# An antibody Fv against a Roseobacteraceae acetyltransferase, swap by swap

The target was an acetyltransferase from Roseobacteraceae, or possibly one domain of it. Its site was largely helical, with neighbouring strands and loops, and mixed hydrophobic side chains with arginines and acidic residues.

Target sequence: MPDETTQIVTWRPMELDDISSISNWFWNVSDVALFDRGLPVPVSVDTLRETWRSSIAQASRPGAYWFMAERDGTAVGIAGLETVNYIQGDAVLPFFVTEGFRKRGLATAMTVALLDLAFRRLRLHRVTTFYRADNAATARVLEKIGFTEEGRFREAWFVEGDRKDTVIAGILGSEWTTGRDKVIEDLAASCTLSFSPISWNGNPG

Starting Fv: VH: QITLKESGPTLVKPTQTLTLTCTVSGFKLILFAVNWIRQPPGKALEWLGVIAVFGLLEYNAAFMSRLTITKDNSKNQVVLTMNNMDPVDTATYYCARGDGTFLPAYLDYWGQGTLVTVSS VL: DIQMTQSPSSLSASVGDRVTITCKASQDISPFLAWYQQKPGKAPKLLIYDASRRFTGVPDRFSGSGYGTDFTFTISSLQPEDIATYFCQQYVSVPETFGQGTKLEIK

Modelled complex:
């Protein structure tokens, strides 16, 4: 019986020391350009730590939430809520998945978990994400989840001597409430991964 | 319309294995988490564990060496198995529904409970 | 584990009285606290979640408030059918933990 259809992926709050375990994700210019348009490449571990310090340091009412997905202690993806604004009720949702785990439902599962965090726990009103216009994989994940394209910034993303458009997409809490169950049902039928729980205001549970 | 119902009541002898089945209706088991909680006589509720969306499992560390939770979405059933029962495990056992993707969660619908008595 | 302490352990009140029960957590859990009602021989019922939000179908005489470690549950005008044990629950981290309960009786 083939056993590659289900793997245990745990996911937990990201810690500053995790940066060293993912530093090699940022050595490939193509991968960095798809994920974080603000980082020069190649980058040192110390530079990555400094970039992420304020987003990972936890407080009682954090402006960011970051999680790392692991298999057998090896990082396979990260995702988070950034720029959380409790007055306006919004946040930004970035994510990254290593090549071996792309197209296996991990990005969708992480996004589902973070939308539930945003809308059902934090009671936000909307979530925004952005991606490079030629990133068809991200576009498909977001469309499946129910994000709507809200804008396009012309030539806003510099990569390898070229300029690409940035696509802005958003989802409202009411839209997630309506579409959530179908997204989860579809993911559960095709997902090859299982996740451990997310913990709030404390240690991972 | 939403219901959860525990099997039993059950009498077990010390060292035996307890098996409880929670049968659910009125919601799709694949979309929600099901928790097991117990209440020893005169004592506070104790959370035992949960099986959630995506196959997530979590056990209370105090019980995890003896505890297994499984589910069968097609039968609308969640099963608790607890090995090596002791008289101190005598309690009313409940299954309860939680939000599917976040653990822990508040428990919106509870079963009526089932008495498990452990005595020789 | 997060400890949940309720006060009082029992309470007697008259129909029409305002009833207040408190729950203290050993660490900041806000707003992830729920209140439940349990009548003898019956299943617990969710009344309040996220510290202050009333669950569907719950009468508006039931309310909750609080933040950080200190939470309050209130019945604004006690009715005869409100006789029960009430308990709080945190859902910040596993294991989820419950207060010991407050038994409410009519004078």
């Amino acid at each position: 019986m083939p056993d590659e259809t289900t793997q245990i992926v745990t996911w937990r709050p990201m810690e500053l020391d995790d940066i060293s375990s993912i530093s090699n994700w940022f050595w490939n210019v193509s991968d960095v350009a798809l994920f974080d348009r603000g980082l020069p490449v190649p980058v040192s571990v110390d530079t990555l730590r400094e970039t992420w310090r304020s987003s990972i340091a936890q407080a009682s009412r954090p402006g960011a939430y970051w999680f790392m997905a692991e298999r057998d202690g090896t990082a396979v993806g990260i995702a988070g809520l950034e720029t959380v604004n409790y007055i306006q009720g919004d946040a930004v949702l970035p994510f990254f998945v290593t090549e071996g785990f792309r197209k296996r439902g991990l990005a969708t599962a992480m996004t589902v978990a973070l939308l539930d965090l945003a809308f059902r726990r934090l009671r936000l009103h909307r979530v925004t994400t952005f991606y490079r216009a030629d990133n068809a994989a991200t576009a498909r994940v977001l469309e499946k989840i129910g994000f709507t394209e809200e804008g396009r910034f012309r030539e806003a993303w510099f990569v390898e001597g070229d300029r690409k458009d940035t696509v802005i997409a958003g989802i409202l809490g009411s839209e997630w409430t309506t579409g959530r169950d179908k997204v989860i049902e579809d993911l559960a039928a095709s997902c090859t991964l299982s996740f451990s729980p997310i913990s709030w205001n404390g240690n991972p549970g | 319309q939403i219901t959860l119902k525990e099997s039993g009541p059950t009498l077990v002898k010390p060292t035996q294995t307890l098996t409880l089945t929670c049968t659910v209706s009125g919601f799709k088991l694949i979309l929600f988490a099901v928790n097991w909680i117990r209440q020893p006589p005169g004592k506070a509720l104790e959370w035992l564990g949960v099986i959630a969306v995506f196959g997530l499992l979590e056990y209370n560390a105090a019980f995890m060496s003896r505890l297994t939770i499984t589910k069968d979405n097609s039968k609308n059933q969640v099963v608790l198995t607890m090995n090596n029962m002791d008289p101190v495990d005598t309690a009313t056992y409940y299954c309860a529904r939680g939000d599917g993707t976040f653990l822990p969660a508040y428990l919106d619908y509870w079963g009526q409970g089932t008495l498990v008595t452990v005595s020789s | 584990d997060i400890q949940m302490t309720q006060s009082p352990s029992s309470l007697s009140a008259s129909v029409g009285d305002r009833v207040t029960i408190t729950c203290k957590a050993s660490q900041d859990i806000s707003p992830f606290l729920a209140w439940y009602q349990q009548k003898p021989g019956k299943a617990p019922k969710l009344l309040i979640y996220d510290a202050s939000r009333r669950f569907t179908g719950v009468p508006d005489r039931f309310s909750g408030s609080g933040y950080g470690t200190d939470f309050t549950f209130t019945i604004s005008s006690l009715q005869p059918e409100d006789i029960a044990t009430y308990f709080c629950q945190q859902y910040v981290s596993v294991p989820e933990t419950f207060g010991q309960g407050t038994k409410l009786e009519i004078k």

All structures and binding effects here were computed rather than measured, so however reasonable they look, they remain predictions. Numbering is sequential along each chain and follows no antibody scheme. Each mutant was compared with its parent, the best design up to that point.

## Heavy-chain P104G + light-chain Y91H

Heavy-chain P104 in CDR-H3 and light-chain Y91 in CDR-L3 both hydrogen-bonded to target R121 through their backbones. Swapping them for glycine and histidine weakened the modelled interaction. The mutant could not be placed reliably, leaving no contacts to inspect, but the original side chains may have helped position those backbones.

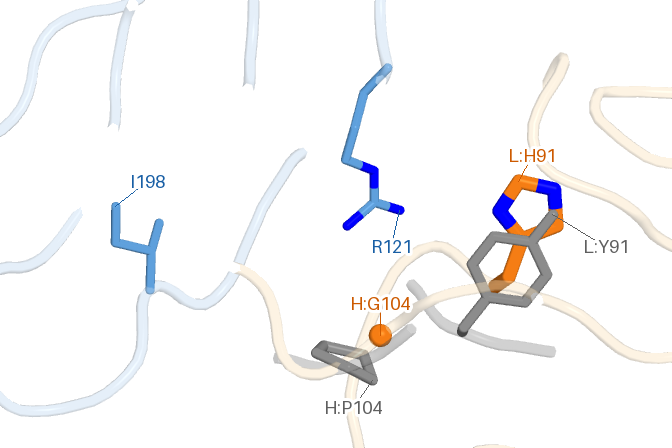
Heavy-chain P104G + light-chain Y91H beside target R121 and I198, with old side chains in gray, new ones in orange and target residues in blue. In every panel, a dashed line is a polar contact in that particular model; the text follows the consensus of the predictions, so the two can differ.

## Heavy-chain G55N + E58D

In CDR-H2, heavy-chain G55 had no consistent contact, while E58 lay against target P197. With asparagine and aspartate there, the modelled interaction grew stronger, and this mutant became the parent. N55 only grazed target S194 and F195, and D58 just reached target P197. Such faint contacts did not explain the gain, and neither swap could be credited alone.

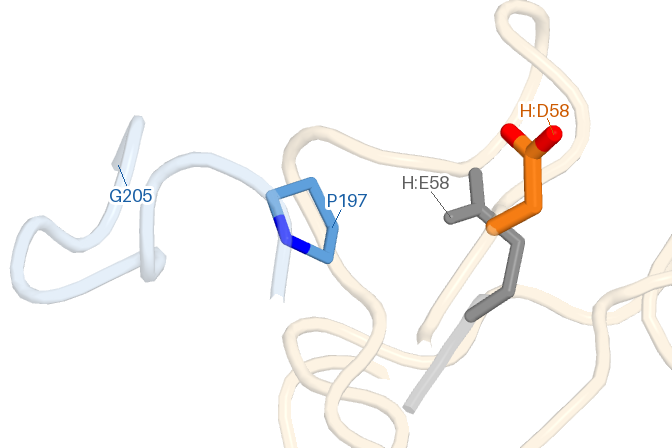
Heavy-chain E58D with target P197 and G205.

## Heavy-chain V53Y + N55T

Heavy-chain V53 rested on target I184, and N55 brushed target S194 and F195. Tyrosine and threonine at these CDR-H2 positions gave a weaker modelled interaction. Y53 still met I184 and T55 grazed S194, but the Fv shifted, and light-chain Y91 lost its backbone hydrogen bond to target R121. Accommodating the larger ring may have displaced the binder.

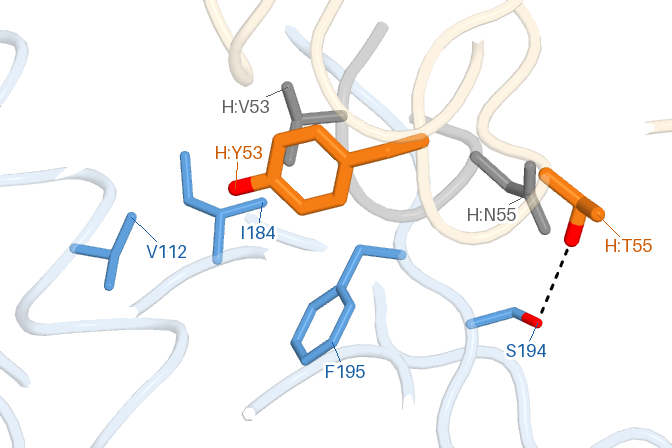
Heavy-chain V53Y + N55T with target V112, I184, S194 and F195.

## Heavy-chain L31F + N55G

Heavy-chain L31 in CDR-H1, which lay against target D181, I184 and E185, became phenylalanine, while N55, at the edge of target S194 and F195, reverted to glycine. The modelled interaction became far weaker. No dependable pose emerged. The ring may have fitted the helix poorly, although the mutant also undid part of the earlier favorable pair.

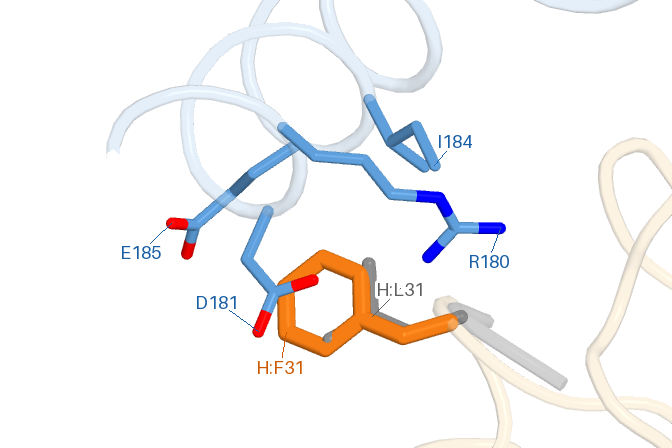
Heavy-chain L31F with target R180, D181, I184 and E185.

## Light-chain D50S + R53S

In CDR-L2, light-chain D50 formed a salt bridge with target R123, and R53 leaned on the same arginine despite their like charges. Two serines left the modelled interaction weaker. S50 scarcely reached R123 and S53 made no lasting contact, so these short side chains probably left the arginine with too little to lie against.

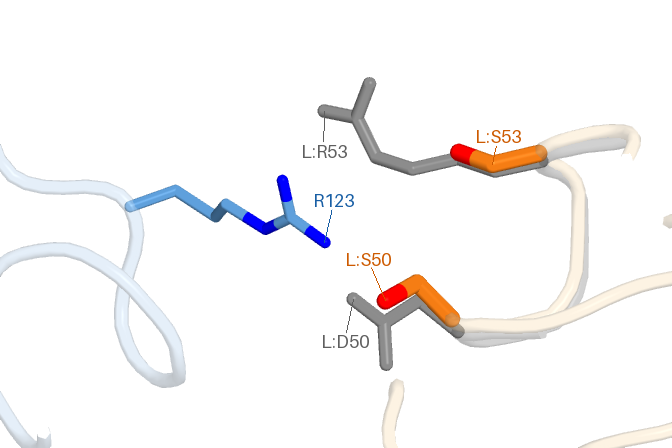
Light-chain D50S + R53S with target R123.

## Light-chain D50Y + R53Y

The same light-chain pair, one salt-bridged to target R123 and the other resting against it, became tyrosines. The modelled interaction was essentially unchanged, and the parent stayed. Both rings contacted R123, and Y50 hydrogen-bonded to the backbone of target L122. Backbone hydrogen bonds also appeared from heavy-chain L57 and D99 and light-chain V92 to target I198, R120 and R121, respectively. Together, these contacts apparently made up for the salt bridge.

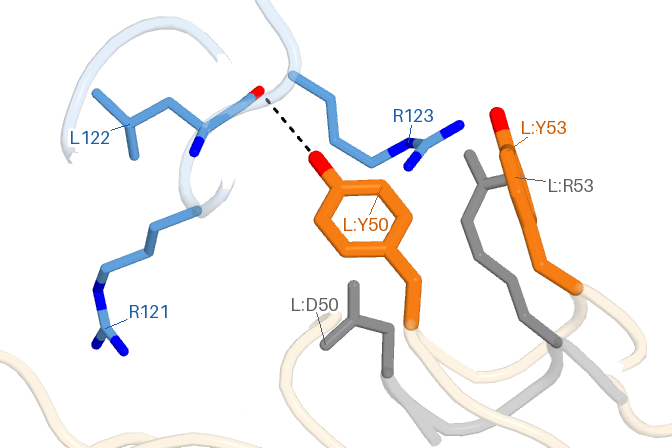
Light-chain D50Y + R53Y with target R121, L122 and R123.

## Heavy-chain P104G + light-chain V92E

Heavy-chain P104 held target R121 by a backbone hydrogen bond, whereas light-chain V92 only skimmed it. The swaps to glycine and glutamate made the modelled interaction weaker. G104 kept the bond, E92 formed no salt bridge, and heavy-chain L103 came away from target L117. Both mutants containing G104 had now fallen short, suggesting that proline's stiffness supported CDR-H3, though neither isolated it.

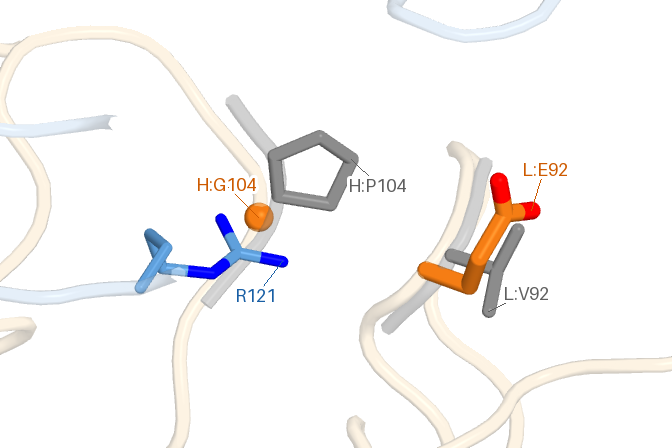
Heavy-chain P104G + light-chain V92E with target R121.

## Heavy-chain V53R + light-chain V92D

Charged residues replaced two valines: heavy-chain V53, on target I184, and light-chain V92, at the fringe of target R121. A far weaker modelled interaction followed. The pose was too uncertain to interpret, but an arginine pushed against a hydrophobic surface could have lost its surrounding water without finding a partner.

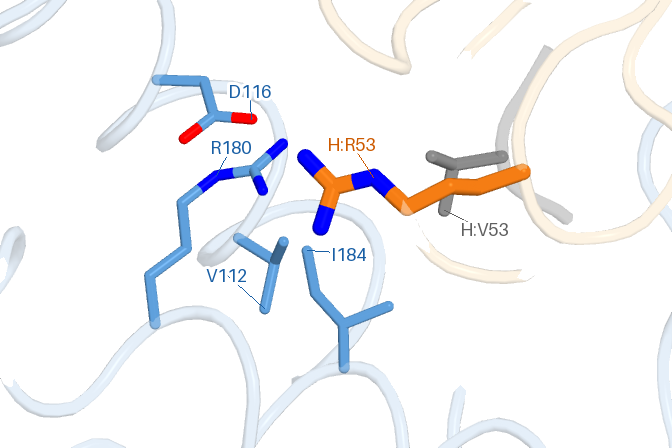
Heavy-chain V53R, with the mutant laid onto the parent's pose, beside target V112, D116, R180 and I184.

## Heavy-chain L56F

Heavy-chain L56 in CDR-H2 lay against target F195 and shared a backbone hydrogen bond with it. Phenylalanine strengthened the modelled interaction, and the swap was carried forward. F56 touched target W11 as well as F195, heavy-chain L57 took over the backbone bond, and heavy-chain F54 gained contact with target I184. The broader side chain probably helped by spanning two target aromatics.

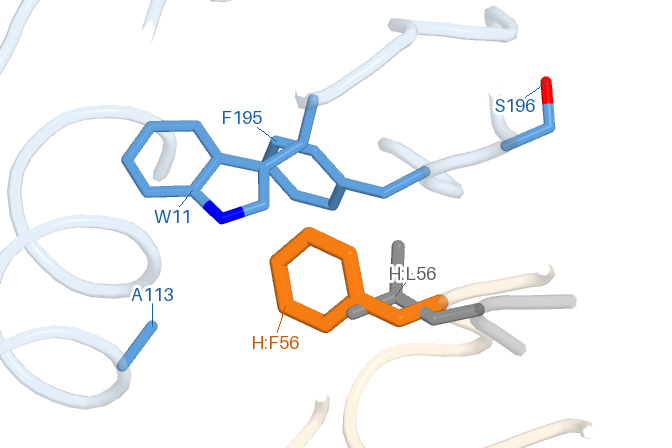
Heavy-chain L56F with target W11, A113, F195 and S196.

## Heavy-chain L103D

Heavy-chain L103 in CDR-H3 sat among target F67, L117 and R121. With aspartate in its place, the modelled interaction weakened. The pose moved, and D103 instead met target P197 and paired backbones with target I198. Although some contacts formed elsewhere, heavy-chain F54 left target A109 and V112, and heavy-chain L57 lost its bond to target F195. The original pocket was probably too hydrophobic for a carboxylate, even with an arginine nearby.

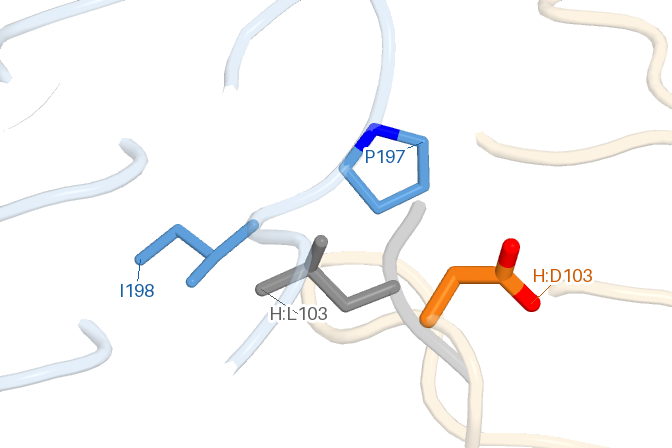
Heavy-chain L103D, with the parent laid onto the new pose, beside target P197 and I198.

## Heavy-chain L31M

Heavy-chain L31, which touched target D181 and I184 in this parent, became methionine. The modelled interaction was much weaker. M31 kept both contacts and added target E185. Farther away, CDR-H2 gained contacts with target I198, while heavy-chain L103 lost target F67. These changes did not readily explain so large a drop, though leucine's branched shape may have mattered.

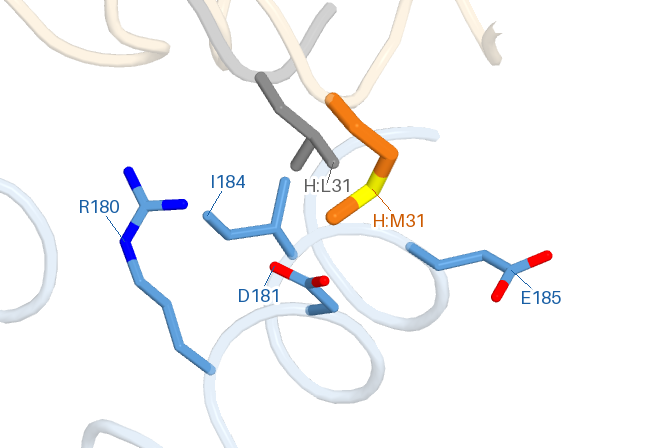
Heavy-chain L31M with target R180, D181, I184 and E185.

## Heavy-chain L31Y + F102W

Heavy-chain L31 lay on target D181 and I184, and F102 in CDR-H3 on target W11 and A113. Enlarging both greatly weakened the modelled interaction. Each kept its partners: Y31 added hydrogen bonds to target R180 and E185, while W102 reached target F67 and bonded to the A113 backbone. However, heavy-chain F54 lost target I184 and heavy-chain L103 lost F67, so the bigger rings may have crowded out their neighbours.

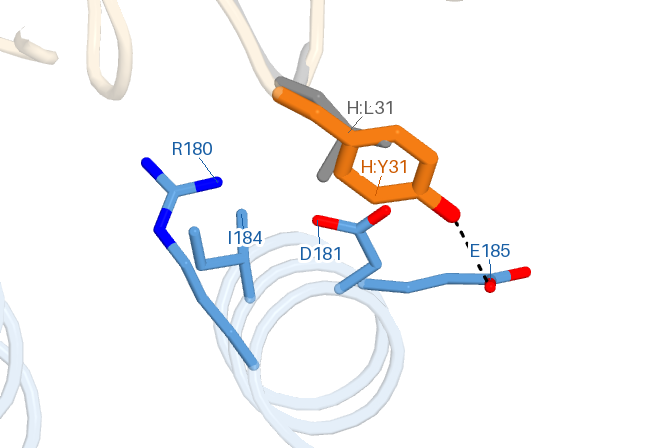
Heavy-chain L31Y with target R180, D181, I184 and E185.

## Heavy-chain L103F + light-chain S93V

Heavy-chain L103 contacted target F67, L117 and R121, while light-chain S93 in CDR-L3 had no regular partner. The modelled interaction got stronger with phenylalanine and valine, and both passed into the parent. F103 lay across target D116, L117 and R121, and V93 still made no steady contact.

Elsewhere, heavy-chain F102 gained target L117, light-chain P31 reached target R61, and the light-chain V92 backbone bonded to target R121. Better filling by the ring seemed the likelier cause, but an indirect contribution from V93 could not be excluded.

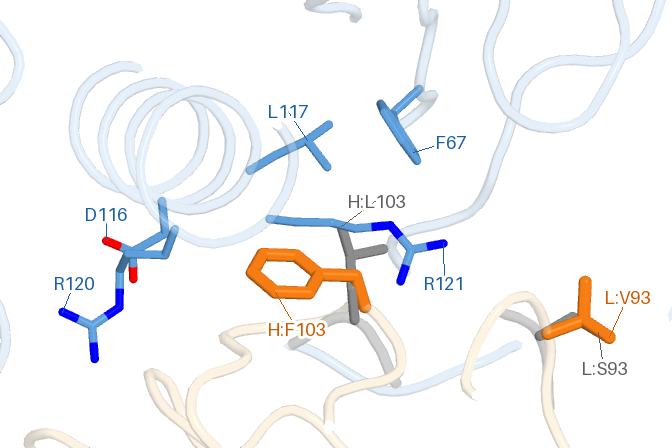
Heavy-chain L103F + light-chain S93V with target F67, D116, L117, R120 and R121.

## Heavy-chain F102Y + F103Y

Heavy-chain F102 now touched target W11, F67, A113 and L117, and F103 touched target D116, L117 and R121. Adding a hydroxyl to each ring weakened the modelled interaction. Y102 kept only W11 and A113, while Y103 reached F67 and A113 and bonded to the latter's backbone. Heavy-chain T101 lost its own contact with A113. The hydroxyls may have forced a poorer arrangement within this mostly nonpolar patch.

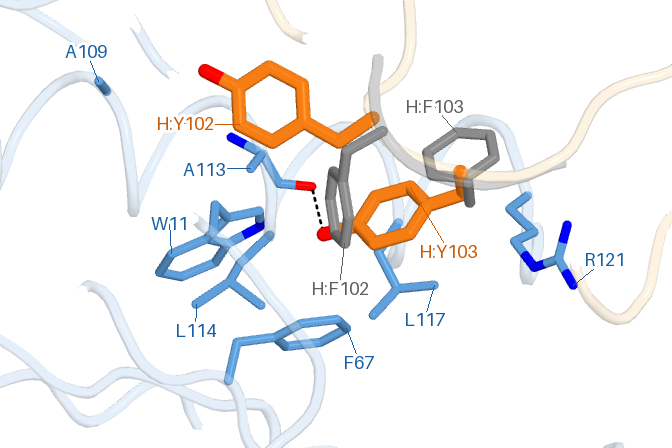
Heavy-chain F102Y + F103Y with target W11, F67, A113, L117 and R121.

## Heavy-chain L31N + F102K

Heavy-chain L31, resting on target D181 and I184 with its backbone bonded to R180, became asparagine. Heavy-chain F102, amid target W11, F67, A113 and L117, became lysine. The modelled interaction weakened sharply. No trustworthy placement was found, plausibly because two hydrophobic anchors had turned polar at once.

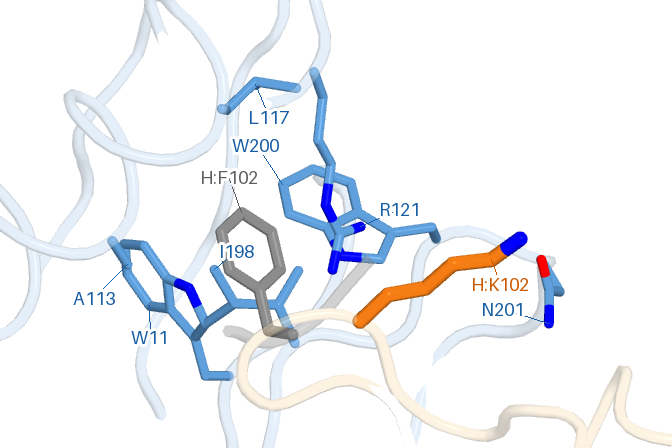
Heavy-chain F102K with target W11, A113, L117, R121 and I198.

## Heavy-chain F102V + light-chain R53T

Smaller residues replaced heavy-chain F102, in the patch around target W11 and L117, and light-chain R53, against target R123. The result was a weaker modelled interaction. V102 merely grazed target A113, T53 had no stable contact, and heavy-chain L31 and T101 lost hydrogen bonds to target R180 and D116, respectively. Lost packing probably outweighed any relief from removing the like charge.

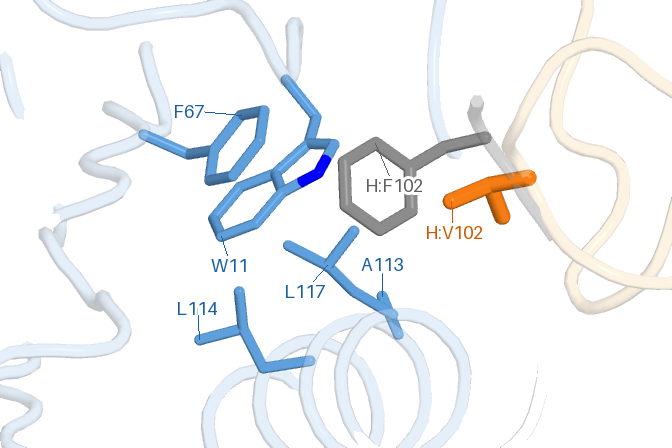
Heavy-chain F102V with target W11, F67, A113, L114 and L117.

## Heavy-chain G55N + L56F + E58D + L103F + light-chain S93V

The best design carried these five swaps. Its modelled interaction was far stronger than that of the starting Fv, and its interface was predicted with confidence.

Final Fv: VH: QITLKESGPTLVKPTQTLTLTCTVSGFKLILFAVNWIRQPPGKALEWLGVIAVFNFLDYNAAFMSRLTITKDNSKNQVVLTMNNMDPVDTATYYCARGDGTFFPAYLDYWGQGTLVTVSS VL: DIQMTQSPSSLSASVGDRVTITCKASQDISPFLAWYQQKPGKAPKLLIYDASRRFTGVPDRFSGSGYGTDFTFTISSLQPEDIATYFCQQYVVVPETFGQGTKLEIK

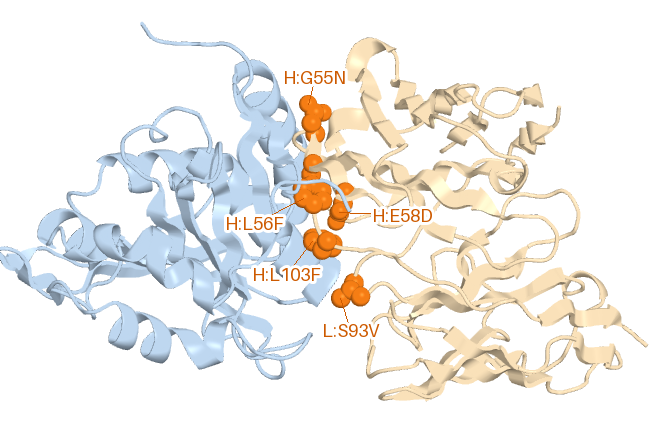
The whole final complex, with the target in pale blue, the binder in pale orange and side chains that differ from the start as orange spheres.

## What this target wanted from a binder

The predictions favored phenylalanines on the hydrophobic surface: heavy-chain F54 and F56 around target F195, and heavy-chain F102 and F103 around target L117. Beside target I184 they favored branched aliphatic residues, heavy-chain L31 and V53. Every mutant that replaced L31 had a far weaker modelled interaction, even with methionine as the only swap.

Polar contacts surrounded this core in the preferred model. Heavy-chain K28, D99 and T101 paired with target E185, R120 and D116, respectively, and the backbones of heavy-chain P104 and light-chain Y91 and V92 held target R121. Light-chain positions 50 and 53 seemed to need side chains that reached target R123, with two tyrosines serving about as well as aspartate and arginine.

The predictions argued against charge at heavy-chain 53, 102 or 103, extra bulk at heavy-chain 31, 53 or 102, a small residue at 102, tyrosines at both 102 and 103, and glycine at 104. Acids at light-chain 92 also fared poorly. Most of these warnings came from paired swaps, so the blame on any single position remained tentative.